Interviewer: How does a binder grip a site made largely of small nonpolar side chains and backbone, with a few charges scattered among them? That is the problem posed by formate dehydrogenase subunit gamma from Alphaproteobacteria.

The target: MAKKRKTDTPANGEGLGPEIAAAVAICGEHGNRPDALIEILHGIQVCLGYVPGTTLNAIARALNLSRAEVHGVVTFYHDFRDAPAGRHVVKLCRAEACQAVGCETLATHAEQALGTRFGTTSADGKVTLEAVYCLGNCALGPSAMVDGDIHGLLNNNKLDNIFNNIN

The starting minibinder: GFKEALRELIRKLEENFLNPEEQKRITKEFREKYGDEKYKKLKEVADFLERFLERIEGNKDHKGWSMEFTMVIMIRALKVFLENN

This is the structural model for those sequences.
């Protein structure tokens, strides 16, 4: 979606939506510097939950980069989402040290309980289930991060309680 | 009109910058007033604020960003939106 270059004029197509405006604001917070692209993308993901494809042109224009350069960074780094996460993000540790204490059994249970696979979001939009390979908590495994909070010594019942207590 | 409503929203959020409960109340009131499809871009703002606040509150992985800094970004986003519409 190439648009005319602008300093003060909105992009073609009926002005900026609020998500694009947020992306532009975050670029500006970082001085519109192309070498801040990764920090900018993290900020967008914190604020919006993912990096919308609709923001890539605005980011590129603000930083004087091509859309392809911005998109390449978004797809290269595993941290970035290209679709909205569910209302909650549950990251289960699947590192080798956690496998020794049964994390793979817990991982199978999580997929069954949520009706979804790792890397995807449950059908009701409630939980995005992800694998993580280093929480720094393997001595207290099996462990998970639920919306940023670390939980250890997990079993199937404790995980079910977590799932039932989040909306 | 549109710009006046948006300027008033920005003013209220700025005045209550460090008060998350008041910012939730301001956002809820704005959505109650402008959440109908007939308000077009003001409805877009209401939807955005609701999603933004829900996302920030539910997401603990802030990559070192404070809640206060994230709220500054929200207000700046609204100002960019105002300037470009």
């Amino acid at each position: 979606m190439a648009k005319k270059r602008k300093t003060d004029t909105p992009a073609n197509g009926e002005g900026l939506g609020p998500e694009i405006a947020a992306a532009v604001a975050i670029c500006g917070e970082h001085g519109n510097r192309p070498d801040a692209l990764i920090e900018i993308l993290h900020g967008i993901q914190v604020c919006l939950g993912y990096v919308p494809g609709t923001t890539l042109n605005a980011i590129a224009r603000a930083l004087n980069l091509s859309r392809a350069e911005v998109h390449g960074v978004v797809t290269f780094y595993h941290d970035f989402r290209d679709a909205p996460a569910g209302r909650h993000v549950v990251k289960l540790c699947r590192a080798e040290a956690c496998q020794a204490v049964g994390c793979e059994t817990l991982a199978t249970h999580a997929e069954q309980a949520l009706g979804t696979r790792f890397g995807t979001t449950s059908a009701d939009g409630k939980v995005t289930l992800e694998a993580v390979y280093c929480l720094g908590n393997c001595a207290l495994g099996p462990s998970a991060m639920v919306d940023g909070d670390i939980h250890g010594l997990l079993n199937n019942n404790k995980l079910d309680n977590i799932f039932n207590n989040i909306n | 009109g549109f710009k006046e409503a948006l300027r008033e929203l920005i003013r209220k959020l700025e005045e209550n910058f460090l008060n998350p409960e008041e910012q939730k109340r301001i956002t809820k009131e704005f959505r109650e007033k402008y959440g109908d499809e007939k308000y077009k871009k003001l409805k877009e703002v209401a939807d955005f604020l609701e999603r933004f606040l829900e996302r920030i509150e539910g997401n603990k992985d802030h990559k070192g960003w404070s809640m206060e800094f994230t709220m500054v970004i929200m207000i700046r986003a609204l100002k960019v939106f105002l300037e470009n519409n």

Designer: Each variant is compared with the template, the best design so far. All structures and effects on binding here come from computation, not experiment.

Interviewer: Is the binder with F81Y and N84M predicted to bind more strongly?

Designer: Yes, it appears to, and it becomes the template. In helix 4, Y81 keeps phenylalanine's contacts with target L16, G17, P18 and A21, while M84 reaches target A21 as well as L16. The added nonpolar contact may help, but the two mutations' effects are not separated.

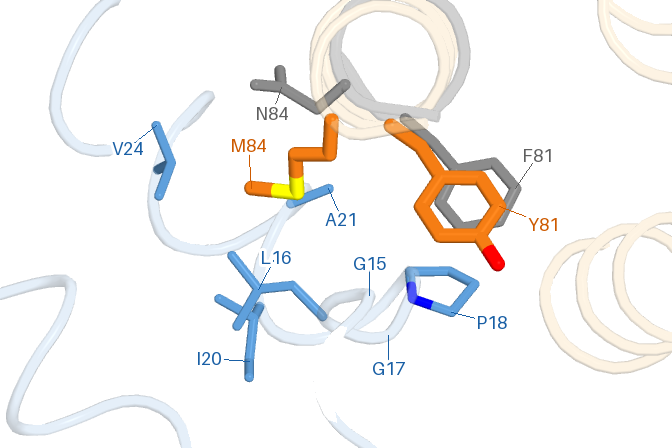
F81Y and N84M near target L16, P18 and A21, with old side chains gray, new ones orange and target residues blue. Only one of the repeated predictions is pictured each time, with dashes for its possible hydrogen bonds; the text goes by what most predictions agree on, which may be fewer bonds.

Interviewer: Do R55V and V80A weaken binding?

Designer: Yes, the prediction is weaker. In helix 3, V55 still touches target L48 and G49 but loses arginine's hydrogen bond to the L48 backbone. In helix 4, V80 covers target A21, V24 and A25, whereas alanine only grazes A21. Either loss could matter.

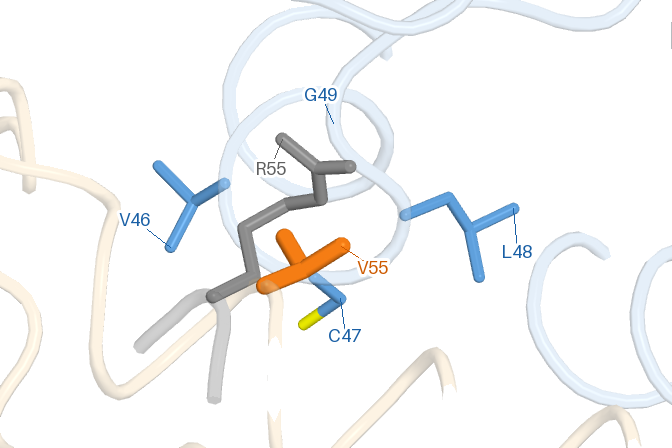
R55V beside target V46, C47, L48 and G49.

Interviewer: Would F48Y with D61S bind more weakly or more strongly?

Designer: More weakly, the model suggests. F48 in helix 3 lies against target P18, E19 and A22, while the binder's loop residue D61 has no steady partner. An added hydroxyl might fit that patch poorly, but the variant cannot be placed reliably.

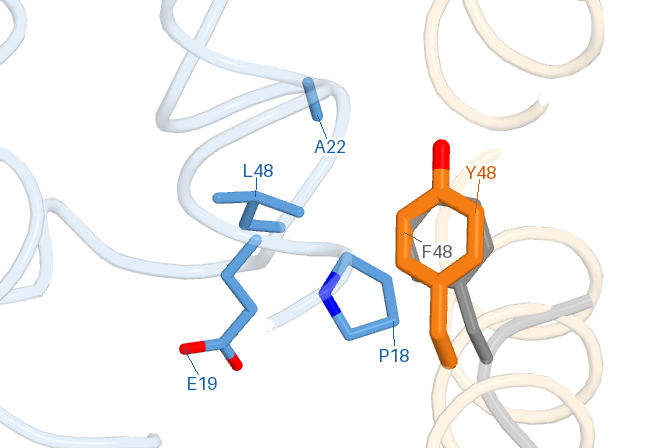
F48Y with target P18, E19, A22 and L48.

Interviewer: Are F52M, H62R and Y81F predicted to strengthen binding?

Designer: Yes, and all three carry forward. M52 in helix 3 keeps the contact with target C47, loop position 62 shifts from brushing target V46 to brushing D147, and F81 covers target L16, G17 and P18. Binder F69 also gains target G43 and C47. No single mutation can take the credit.

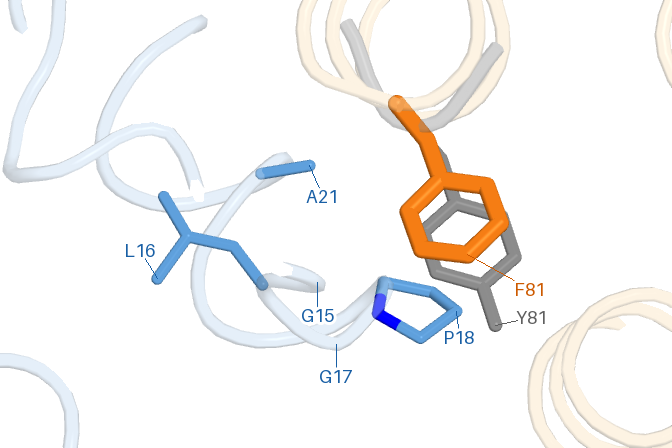
Y81F beside target L16, G17, P18 and A21.

Interviewer: Do V45Y, R55I and N85D make a weaker binder?

Designer: Yes, far weaker in the prediction, with no dependable pose. In the template, V45 grazes target P18, R55 hydrogen-bonds to the target backbone at V46 and C47, and N85 does so at L16. Isoleucine's side chain cannot donate hydrogen bonds, which is one plausible cost.

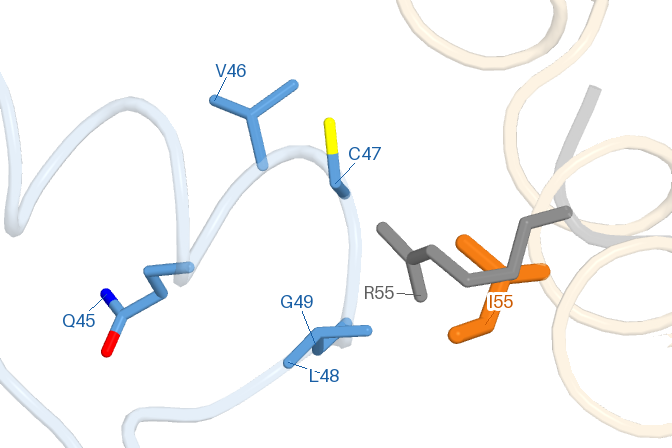
R55I with target Q45 through G49.

Interviewer: Would M84N alone bind more weakly or more strongly?

Designer: Weaker binding is expected. M84 lightly touches target P10 and L16, while asparagine holds no steady contact. A longer, nonpolar side chain seems to suit this end of helix 4.

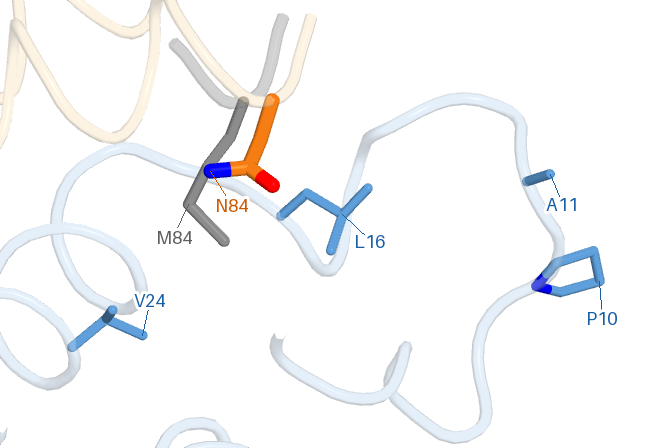
M84N near target P10, A11, L16 and V24.

Interviewer: Is the F48T, K63I and V80L variant predicted to bind more strongly?

Designer: No, it appears far weaker, and its placement is uncertain. Binder K63 has no steady contact to lose. Threonine may be too small to replace F48 over target P18, E19 and A22, and leucine may crowd target A21, V24 and A25, where V80 fits.

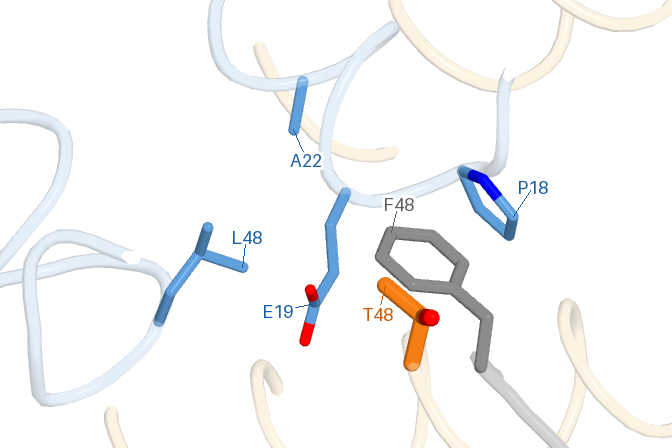
F48T with target P18, E19, A22 and L48.

Interviewer: Does V72R weaken binding?

Designer: Yes, on this template it is computed to be far weaker. V72 in helix 4 just reaches target E29. Arginine could pair with that acid, but it finds no stable partner and the binder shifts position. The contacts do not explain why.

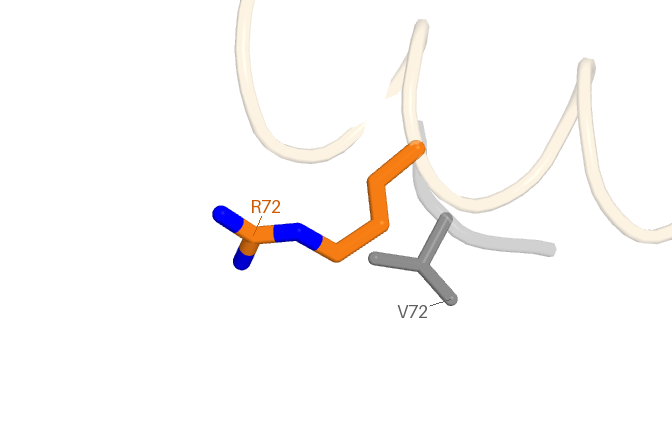
V72R, with the old binder laid onto the new pose and no target residue close enough to draw.

Interviewer: Would F69M be weaker than the template, or stronger?

Designer: Weaker, by prediction. F69 in helix 4 rests on target G43 and C47, and methionine keeps neither contact. A flat ring probably covers the surface beside a glycine better than a flexible chain does.

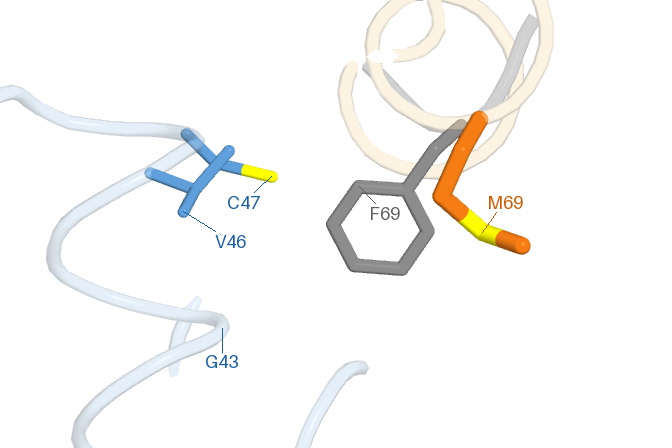
F69M near target G43, V46 and C47.

Interviewer: Are T70A, F81Y and N85Q predicted to bind more strongly together?

Designer: No, they appear comparable, so the template stays. Position 70 in helix 4 loosens against target C47, Y81 keeps target G17 and P18 but loses L16, and Q85 gives up the hydrogen bond to that leucine's backbone. Binder W65 gains contact with target V46, perhaps compensating.

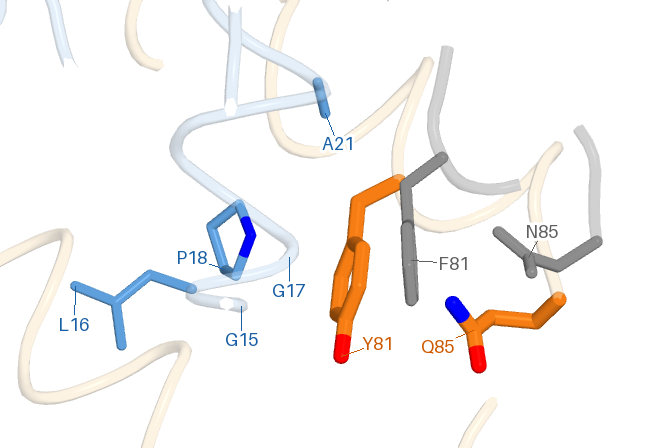
F81Y and N85Q near target L16, G17 and P18.

Interviewer: Do F69N and A77M make a weaker binder?

Designer: Yes, far weaker as modelled, with no trustworthy pose. F69N removes the ring from target G43 and C47. A77 in helix 4 sits against target A21 and A22, where methionine may lack room.

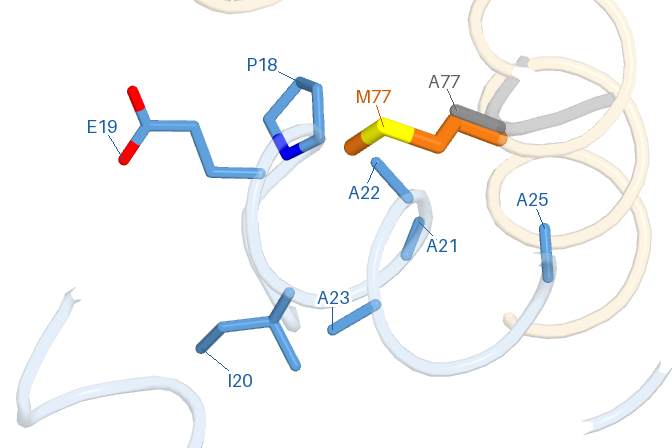
A77M near target A21 and A22, with the variant laid onto the earlier design's pose.

Interviewer: Would W65F bind more weakly or more strongly?

Designer: More strongly, the prediction says, and it joins the template. Either ring in this loop only skims target V46, but binder R62 gains a hydrogen bond to the backbone of target R87. The smaller ring may let the loop settle better.

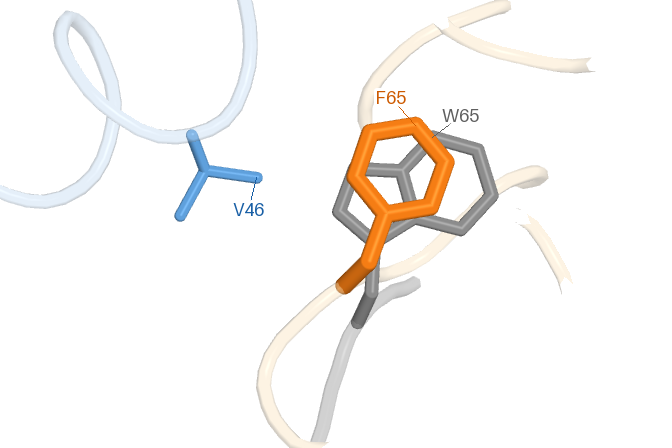
W65F beside target V46.

Interviewer: Is E44I with K63M predicted to bind more strongly?

Designer: No, it looks about equal, and neither is kept. Position 44 in helix 3 touches target P18 either way, and M63 loses lysine's faint contact with target G148. Binder R62's new hydrogen bond also disappears, without an evident net cost.

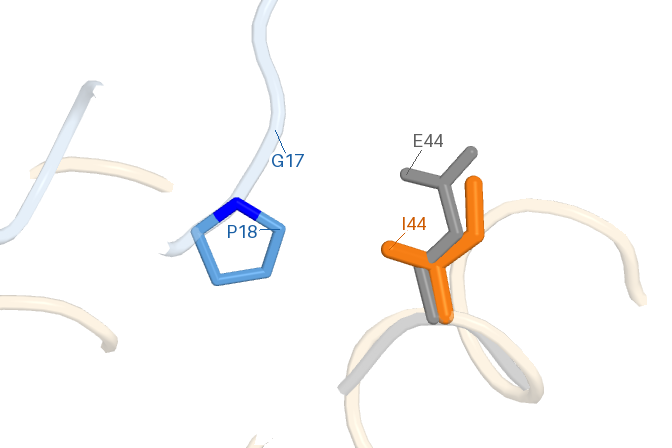
E44I beside target G17 and P18.

Interviewer: Do P20L, G58R and V72R weaken binding?

Designer: No, predicted binding is stronger, and this becomes the template. None of the replaced residues has a steady target contact, nor does L20 in helix 2. R58 in helix 3 now leans on target R87, R72 forms a salt bridge with target E29, and binder K63 forms another with target D149. Charge pairing plausibly helps, but V72R alone fares badly on an earlier template, so its effect seems to depend on context.

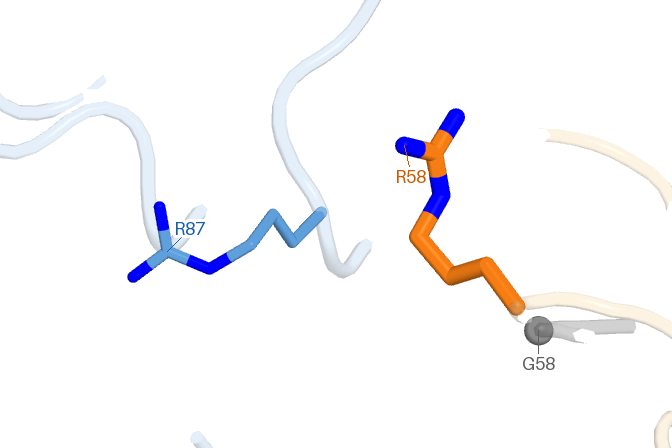
G58R beside target R87.

Interviewer: Would R62T, F69Q and F81T bind more weakly or more strongly?

Designer: More weakly, the model indicates. T62 loses arginine's hydrogen bonds to target R87 and H88 and its salt bridge with D147. F69 covers target I26, G43 and C47, whereas glutamine only grazes C47. T81 merely skims target L16, G17 and P18, which the ring covers. Any of these losses could contribute.

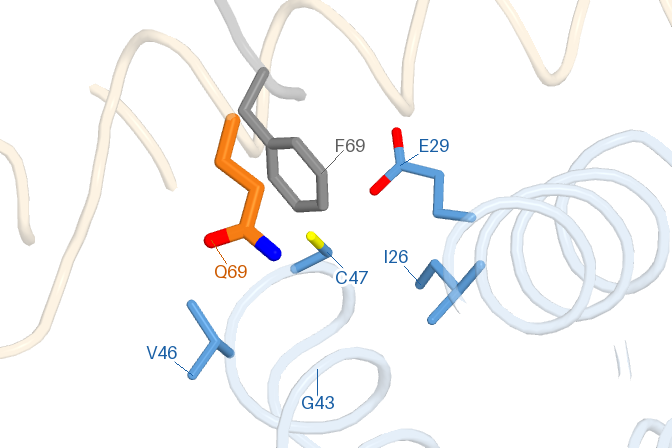
F69Q near target I26, G43 and C47.

Interviewer: Which design comes out best?

Designer: The one carrying P20L, F52M, G58R, H62R, W65F, V72R and N84M. It is predicted to bind far better than the start, with a confidently modelled interface.

Its sequence: GFKEALRELIRKLEENFLNLEEQKRITKEFREKYGDEKYKKLKEVADFLERMLERIERNKDRKGFSMEFTMRIMIRALKVFLEMN

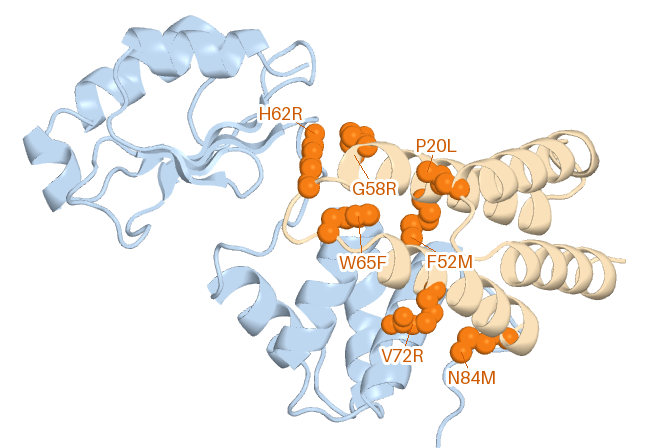
The final complex, with the target pale blue, the binder pale orange and side chains that differ from the start as orange spheres.

Interviewer: What does this target want from a binder?

Designer: The predictions favor a nonpolar face on helices 3 and 4: F48 over target P18 and A22, F69 over target G43 and C47, and an aromatic residue at 81 with M84 near target L16. Compact A77 and V80 suit the target's alanine-rich helix. Single mutations support F69, M84 and the loop's F65, while the rest is inferred from contacts and combined mutations.

Around that face, they favor positive side chains: R55 bonding to the target backbone, R62 and K63 pairing with target D147 and D149, and R76 pairing with target E29, joined by R72 only in a suitable context. They argue against removing the rings at binder positions 48, 69 and 81, enlarging 77, resizing 80, or putting a nonpolar side chain at 55.